Student: Which surface of the target does this minibinder cover?

Tutor: Two of its helices lie against a helical face and the adjoining loops of RusA, a crossover junction endodeoxyribonuclease from Dichelobacter nodosus. Every structure and binding outcome we discuss is computed, not measured.

Student: The target sequence is MSVHTFKALLPMPPSVNHYYRRRGSHVYLSDEARIFRRDVVLKTIGKIPNKKRWFDKEQRLAMTVTLYPTNRRSFDIDNRLKALLDVLQEIGVYHNDNQIDDLRVVRGAVVKRELGFCVVEVKPC

The starting binder is SERLVRLTFAEYRKAFPGFEIRYEKLGEKSFRIYFRNIDKSASEAEARRRSEDKRENIRRTFDLLGEFDRIEIVNENEQ

Predicted complex (target, then binder):
């Protein structure tokens, strides 16, 4: 298993408030969440081995997320983690997000681009 | 949809230049994916291993995308 840092530039994760939708008694992923997942899968093609996770299931991890918004409008930096942690597990960065012992979220500079993005770094700790 | 297959193929070609990849539409959400190892620099054993890994990678990727009813995968090196 690799003990090297995993680093990726990913789309801006949706907020948890827009991650799930409810129809009657059942809950499902919103369109925004599905598009985010899809785009992460596409952006990480070829970056993670097929049958192995980047980090072993017993490896303790430190994760830093830097969020780069497109405007100065205030936003909460702590409510975009659910979508991000879930998709990183699904694409095989780690076995379970409970491997993360140290989590840092950083508000990055405003970018003059059509869409915001994030940079994630996951490493042993 | 067929557009998602084409987007996926664009990323695959960037990531794995030693393979050719194409598809056949079987239905609205059903596709047959053909791949072929075109890199002749590896031993036959290594080439087989890479092709098996590629088949599994293709399967995993389309399963993760989750928008398809049926994906069939064919290694053209095997006929």
């Amino acid at each position: 298993m690799s003990v090297h840092t995993f680093k990726a530039l990913l789309p801006m994760p949706p907020s948890v408030n827009h991650y799930y939708r409810r129809r009657g008694s059942h809950v499902y992923l919103s369109d925004e969440a599905r598009i985010f997942r899809r785009d992460v899968v596409l952006k990480t093609i070829g970056k993670i081995p097929n049958k192995k996770r980047w980090f072993d299931k017993e490896q303790r991890l430190a994760m830093t997320v830097t969020l780069y918004p497109t405007n100065r409008r205030s936003f909460d930096i702590d409510n975009r983690l659910k979508a991000l942690l879930d998709v990183l597990q699904e694409i095989g960065v780690y076995h379970n997000d409970n491997q993360i012992d140290d989590l840092r979220v950083v508000r990055g500079a405003v970018v003059k681009r059509e869409l915001g993005f994030c940079v994630v770094e996951v490493k042993p700790c | 949809s067929e557009r998602l297959v084409r987007l996926t193929f664009a990323e695959y070609r960037k990531a794995f230049p030693g393979f050719e990849i194409r598809y056949e539409k079987l239905g609205e959400k059903s596709f047959r994916i053909y791949f072929r190892n075109i890199d002749k620099s590896a031993s036959e054993a290594e080439a087989r291993r890479r092709s098996e890994d590629k088949r599994e990678n293709i399967r995993r990727t389309f399963d993760l995308l989750g928008e398809f009813d049926r994906i069939e995968i064919v290694n053209e090196n095997e006929q």

Each round changes the baseline, the best binder so far. First comes Leu4→His + Phe16→Met. Leu4, in the first helix, packs against target Arg38, and the loop residue Phe16 against target Gly46.

Tutor: Predicted affinity is far lower. His4 adds a hydrogen bond to Arg38, but Met16 makes no lasting contact. Glycine leaves backbone exposed, which a flat ring may cover better than a flexible chain.

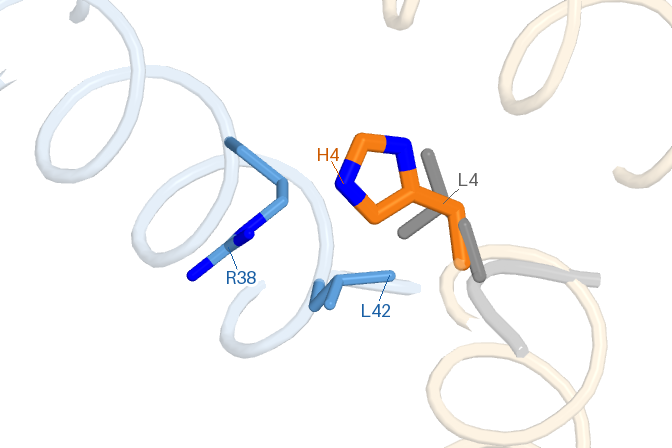
Leu4→His near target Arg38 and Leu42, with the old side chain gray, the new one orange and target residues blue. Here and below, any dashes link polar atoms that lie close in one sampled model; the text follows the consensus of the predictions, so the two can differ.

Student: What about Glu11→Arg + Phe16→Gly? Glu11 rests on target Leu42, Phe16 on target Gly46.

Tutor: It ranks far worse. Arg11 reaches target Leu42 and Ile45 but sits near the likewise positive Lys43, and Gly16 loses its contact. Repulsion and lost packing could both contribute.

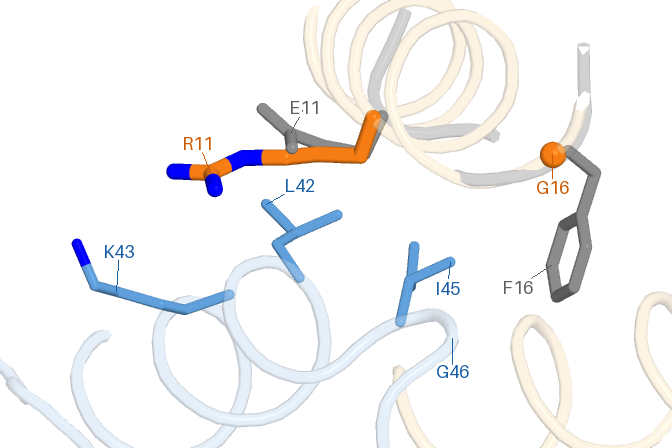
Glu11→Arg + Phe16→Gly beside target Leu42, Lys43, Ile45 and Gly46.

Student: And Val5→Met + Phe9→Leu, first-helix positions without steady target contact?

Tutor: Computed binding goes up, and this becomes the baseline. Neither new residue holds on to the target, so contacts don't explain the gain.

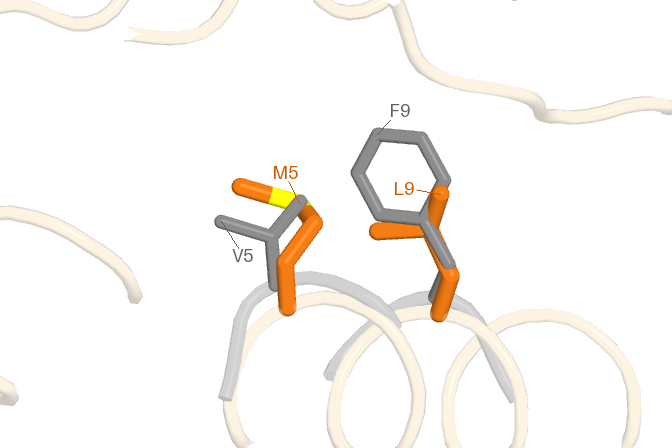
Val5→Met + Phe9→Leu, with no target residue near enough to draw.

Student: Next is Tyr12→Lys + Phe16→Tyr + Asp53→Leu + Asn57→Phe. The first two touch target Ile45 and Gly46, respectively; the others, in the second helix, hydrogen-bond to target Asn50.

Tutor: This ranks far worse, and no reliable binding arrangement emerges. Leucine and phenylalanine side chains cannot hydrogen-bond to Asn50, which is one possible cause.

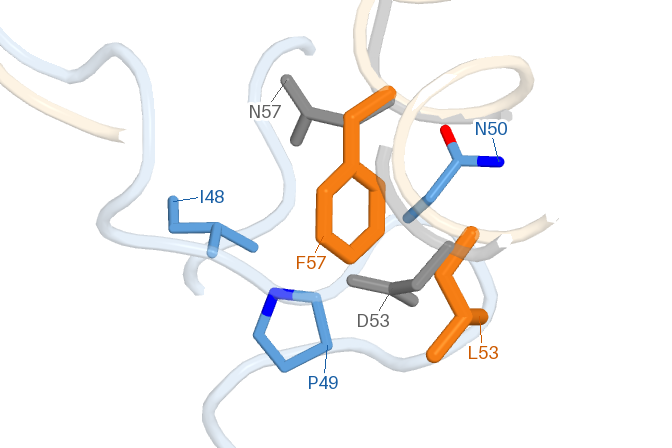
Asn57→Phe + Asp53→Leu near target Ile48, Pro49 and Asn50.

Student: How does Phe16→Asn + Glu56→Ser fare? Phe16 covers target Gly46, and Glu56 forms a salt bridge with target Lys51.

Tutor: It is expected to reduce affinity sharply. Asn16 loses contact, the short, neutral Ser56 only grazes Lys51, and binder Asp53 drops a hydrogen bond to target Asn50. The grip on this target loop appears weakened.

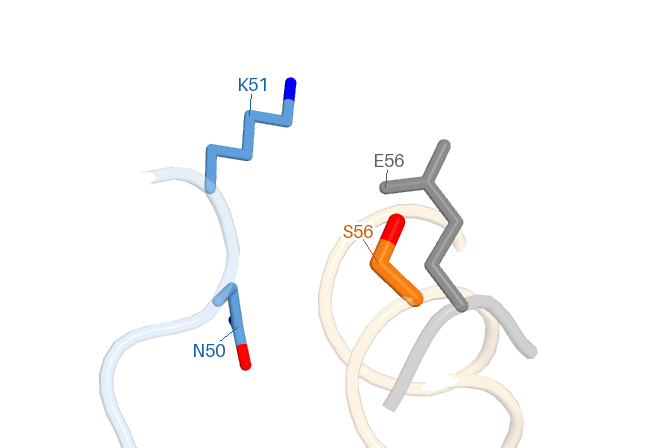
Glu56→Ser beside target Asn50 and Lys51.

Student: Consider Asp53→Ile + Glu56→Ile + Leu64→Gln + Leu65→Phe. The acids engage target Asn50 and Lys51. Leu64 packs against target Val41 and Glu90, Leu65 against target Arg38 and Val41.

Tutor: Computed binding goes down steeply. Phe65 adds target Leu42, and Gln64 hydrogen-bonds to Glu90's backbone but leaves Val41. The isoleucines give up the Asn50 hydrogen bonds and the salt bridge, losses that may outweigh the additions.

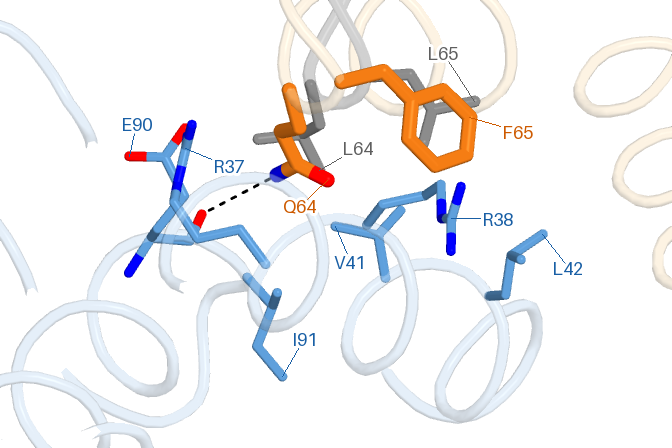
Leu64→Gln + Leu65→Phe among target Arg38, Val41, Leu42 and Glu90.

Student: Then Arg3→Ala + Leu7→Glu + Tyr12→His + Glu20→Ala? Leu7 brushes target Leu42, Tyr12 packs against target Ile45, and the other two have no steady contact.

Tutor: Predicted affinity is higher, so all four enter the baseline. His12 keeps the Ile45 contact, Glu7 packs against Leu42 despite the nearby negative target Asp39, and binder Glu56 now also rests on target Asn50. The added packing may help, but no single substitution can take credit.

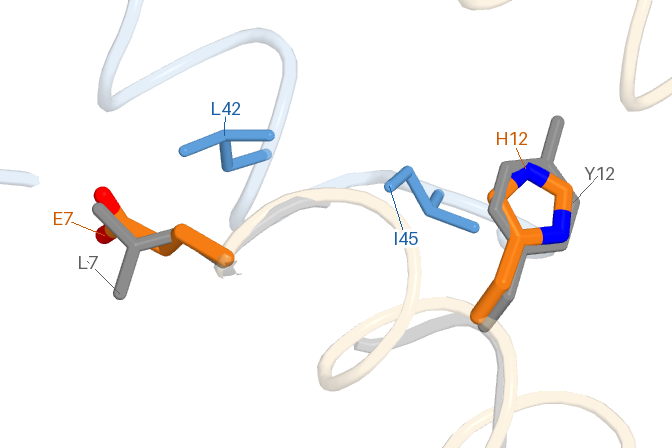
Tyr12→His + Leu7→Glu beside target Leu42 and Ile45.

Student: What follows from Phe16→Met + Glu56→Ile + Arg60→Tyr + Leu65→Phe? Arg60 touches target Asn50 and hydrogen-bonds to target Ile91's backbone; the others meet target Gly46, Lys51 and Val41, respectively.

Tutor: The design ranks far worse, without a dependable placement on the target. Removing the salt bridge and arginine's hydrogen-bonding group together may leave too little to orient it.

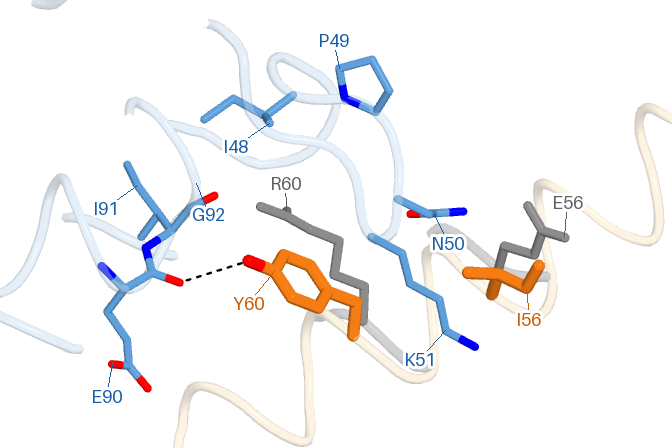
Arg60→Tyr + Glu56→Ile near target Asn50, Lys51 and Ile91.

Student: And Ala15→Phe + Glu67→Gln? Ala15 sits against target Ile45, while Glu67, in a loop, skims target Arg34 and Arg38.

Tutor: Predicted affinity is much lower, although Phe15 touches both Ile45 and target Gly46. The ring might crowd a snug spot, and neutral Gln67, still skimming Arg38, may miss the acid's attraction to the arginines.

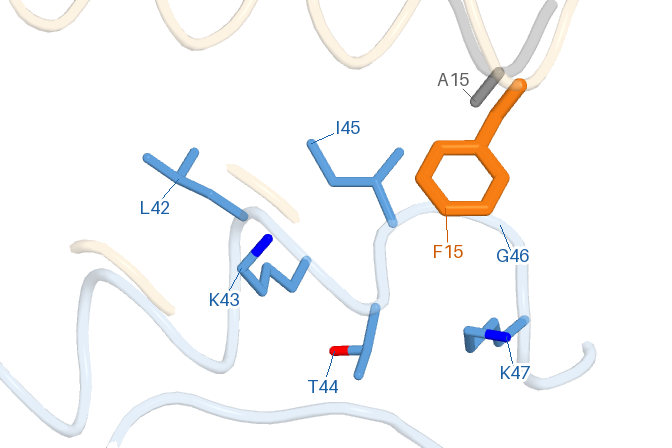
Ala15→Phe beside target Ile45, Gly46 and their neighbors.

Student: Now Leu4→Ala + Glu7→Ile + Leu64→Glu + Glu67→His. The old residues pack against target Arg38, Leu42 and Val41, respectively, and Glu67 skims target Arg34 and Arg38.

Tutor: It ranks far worse, and the modelled arrangement is uncertain. Plausibly, Ala4 sacrifices packing while Glu64 brings negative charge to greasy Val41 and acidic target Glu90.

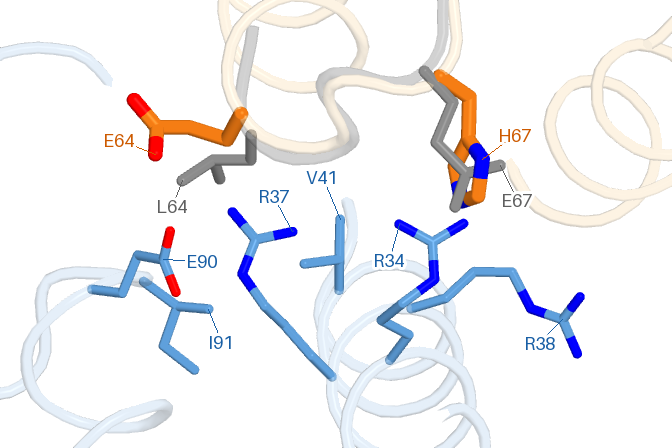
Leu64→Glu + Glu67→His, overlaid on the baseline's pose near target Arg34, Arg38, Val41 and Glu90.

Student: What of Leu4→Met + Asp53→Glu + Asn57→Leu + Arg60→Ala? Leu4 touches target Arg38, Asp53 and Asn57 hydrogen-bond to target Asn50, and Arg60 to target Ile91's backbone.

Tutor: Computed binding goes far down, with no trustworthy pose. Leu57 and Ala60 lack hydrogen-bonding side chains, so the polar network probably suffers.

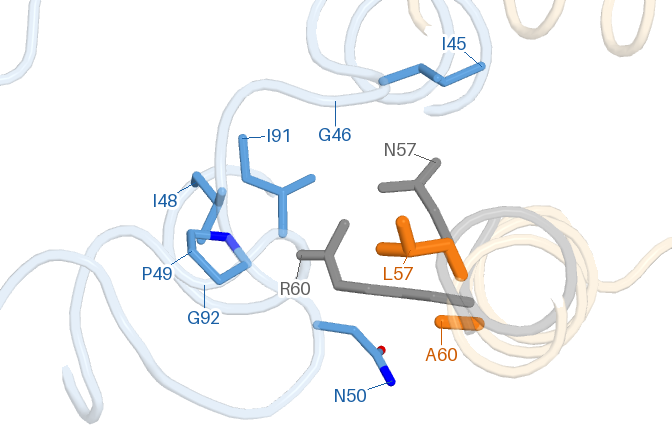
Arg60→Ala + Asn57→Leu near target Ile45, Asn50 and Ile91.

Student: Take Phe16→Lys + Asn57→Phe, replacing the partners of target Gly46 and Asn50.

Tutor: The pair is expected to reduce affinity greatly. Lys16 has no steady contact. Phe57 packs against Gly46 and Asn50, but the hydrogen bond is gone, as is one from binder Asp53. The new ring apparently cannot compensate.

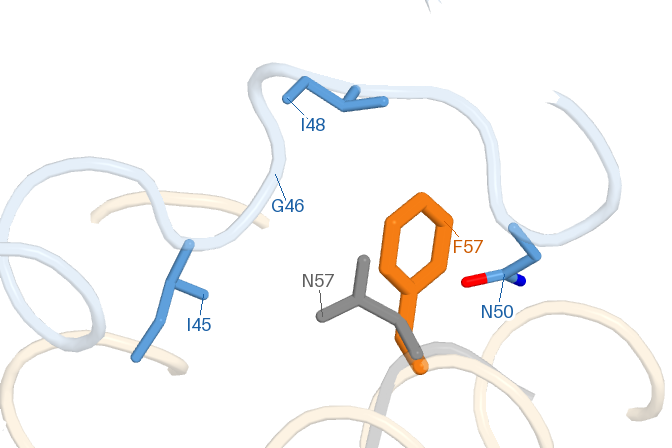
Asn57→Phe beside target Gly46 and Asn50.

Student: How about Leu4→Tyr + Glu11→Trp + Ala15→Glu + Asp53→Glu? Leu4 meets target Arg38, Glu11 grazes target Leu42 and Ile45, Ala15 touches Ile45, and Asp53 bonds to target Asn50.

Tutor: This ranks far worse. Tyr4 keeps Arg38, Trp11 packs against Leu42 and Ile45, and binder Glu7 gains a salt bridge to Arg38. Yet Glu15 and Glu53 lack steady contacts, and binder residues 7, 8 and 12 lose their packing. Added bulk may displace the first helix.

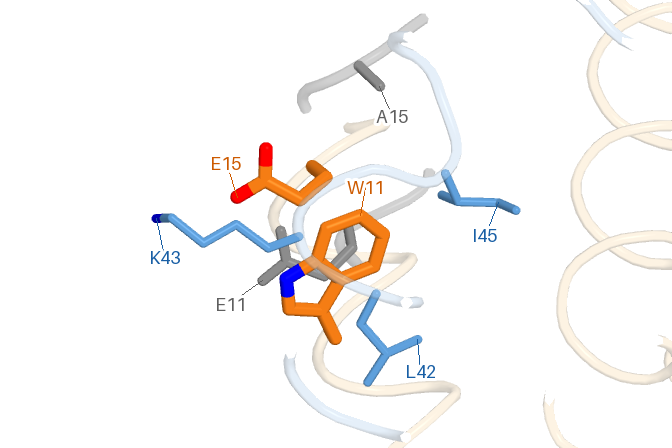
Glu11→Trp + Ala15→Glu near target Leu42, Lys43 and Ile45.

Student: Next, Leu4→Ala + Ala15→Ser + Glu56→Lys + Glu67→Leu. The first three engage target Arg38, Ile45 and Lys51, respectively; Glu67 skims target Arg34 and Arg38.

Tutor: Predicted affinity is far lower. Ser15 adds a hydrogen bond to Ile45's backbone, but Ala4 and Leu67 lose contact. Lys56 swaps the salt bridge for a like charge beside Lys51, a likely penalty.

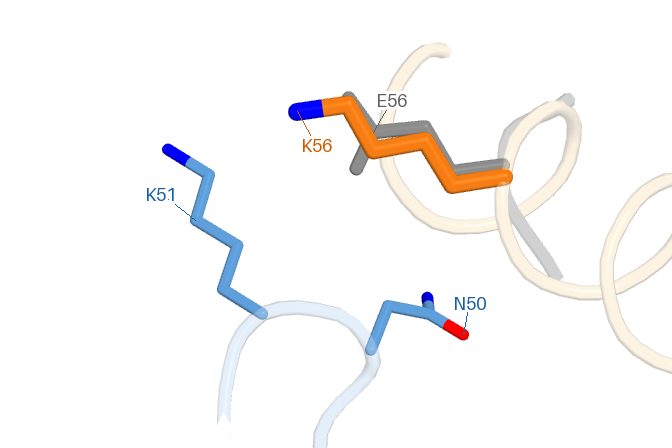
Glu56→Lys beside target Asn50 and Lys51.

Student: And Ala15→Arg + Leu64→Trp? Ala15 touches target Ile45; Leu64 touches target Val41 and Glu90.

Tutor: Computed binding goes down substantially. Arg15 hydrogen-bonds to target Lys43's backbone, and Trp64 packs against Val41 and target Ile91. Binder Arg60 abandons Ile91's backbone for that of target Ile48 and Pro49, suggesting the larger residues disturb the fit.

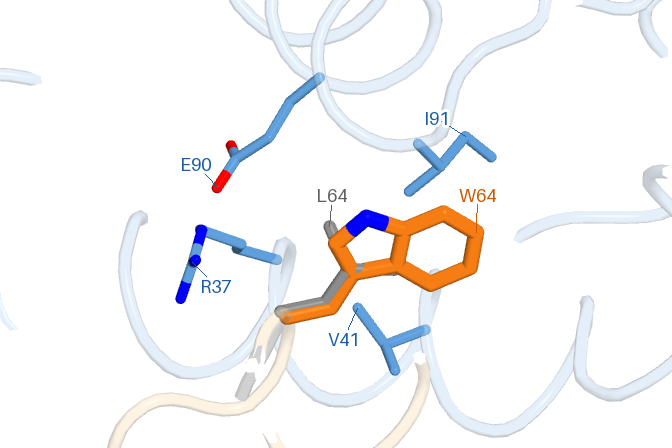
Leu64→Trp among target Arg37, Val41, Glu90 and Ile91.

Student: What happens with Asn57→Leu + Leu64→Glu + Leu65→Gln + Glu67→His? Asn57 bonds to target Asn50, both leucines cover target Val41, and Glu67 skims target Arg34 and Arg38.

Tutor: It ranks far worse and finds no convincing pose. Polar groups replace greasy ones at Val41 and the reverse happens at Asn50, probably mismatching both patches.

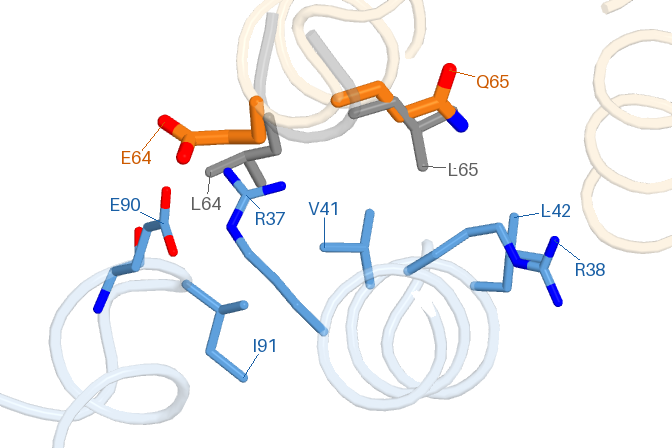
Leu64→Glu + Leu65→Gln, overlaid on the baseline's pose near target Arg38, Val41 and Glu90.

Student: And Leu9→Phe + Lys54→Leu, where neither old residue steadily touches the target?

Tutor: Predicted affinity is about the same, and the baseline stays. Both new residues remain off the interface. Binder Glu11 and Glu56 gain packing against target Ile45 and Lys51, without evident benefit.

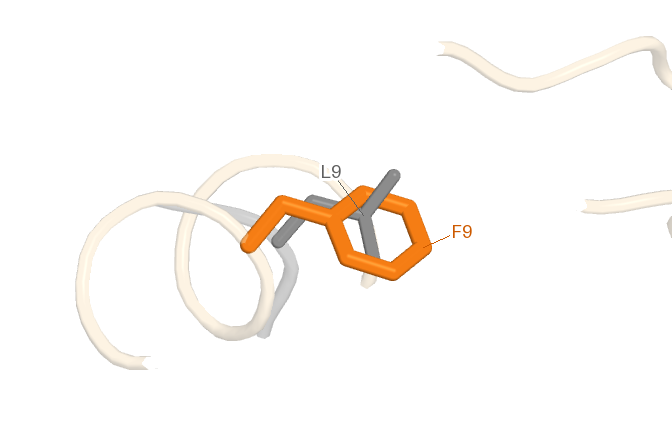
Leu9→Phe, with no target residue close enough to show.

Student: Consider Glu11→Lys + Phe16→Gln + Glu56→Tyr + Asn57→Gln. Glu11 grazes target Leu42 and Ile45; the others engage target Gly46, Lys51 and Asn50, respectively.

Tutor: It ranks worse. Lys11 packs against Ile45, and Tyr56 against Asn50 and Lys51 without a salt bridge. Gln16 loses contact, and Gln57 only brushes the loop. Even a slightly longer amide may misplace the hydrogen bond.

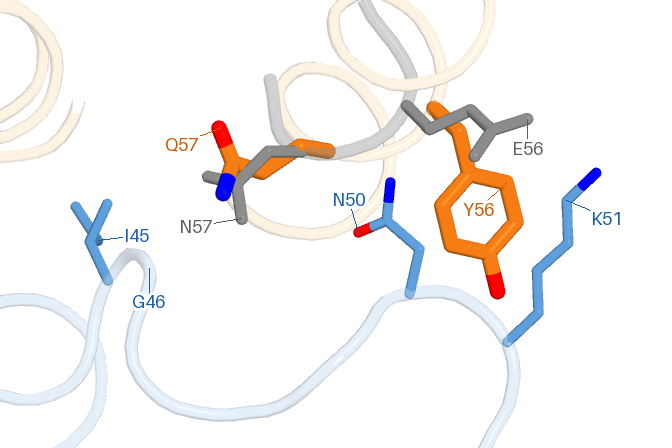
Glu56→Tyr + Asn57→Gln near target Gly46, Asn50 and Lys51.

Student: What about Leu64→Ile + Leu65→Ile? Both leucines pack against target Val41, with Leu64 also on target Glu90 and Leu65 on target Arg38.

Tutor: The pair is expected to reduce affinity markedly. Ile64 keeps its contacts and adds target Ile91, but Ile65 loses Val41, and binder Thr61 shifts from target Ile45 to Val41. Isoleucine branches nearer the backbone and suits helices less well, so shape may matter as much as greasiness.

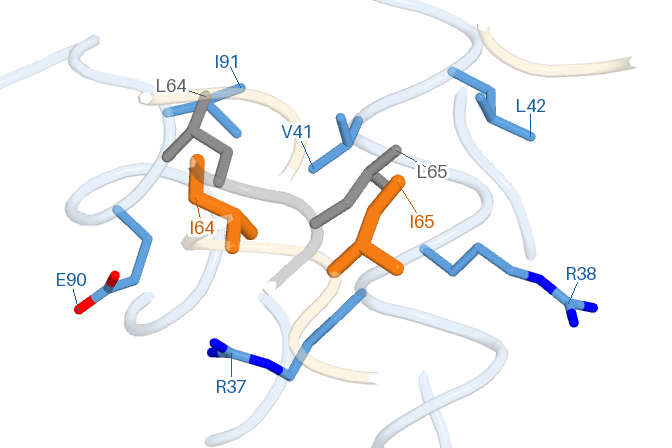
Leu64→Ile + Leu65→Ile among target Arg38, Val41, Glu90 and Ile91.

Student: Which design comes out best overall?

Tutor: The one carrying Arg3→Ala + Val5→Met + Leu7→Glu + Phe9→Leu + Tyr12→His + Glu20→Ala. It ranks better than the start, with a confidently modelled interface.

Its sequence is SEALMRETLAEHRKAFPGFAIRYEKLGEKSFRIYFRNIDKSASEAEARRRSEDKRENIRRTFDLLGEFDRIEIVNENEQ

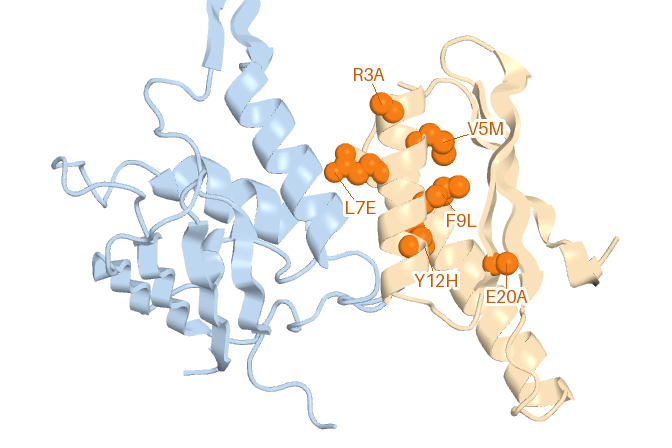
The whole final complex, with the target pale blue, the binder pale orange and side chains that differ from the start as orange spheres.

Student: So what does this target want from a binder?

Tutor: Substitutions always came in groups, so each preference is an inference. The predictions favor leucines at binder positions 4, 64 and 65 against target Arg38 and Val41, with Leu64's backbone hydrogen-bonding to target Arg37. Binder Glu7 and Thr8 cover target Leu42, while a ring at 12, a small Ala15 and Thr61 meet target Ile45. Phe16 covers target Gly46, and every design replacing it ranks worse.

On the polar side, they favor short hydrogen-bonding Asp53 and Asn57 at target Asn50, acidic Glu56 facing target Lys51, and Arg60 reaching target Ile91's backbone. They disfavor greasy replacements in that network, like charges beside the target's lysines, bulk at 15, and polar, larger or differently branched residues at 64 and 65. Both predicted gains leave this core in place and mostly alter positions around it.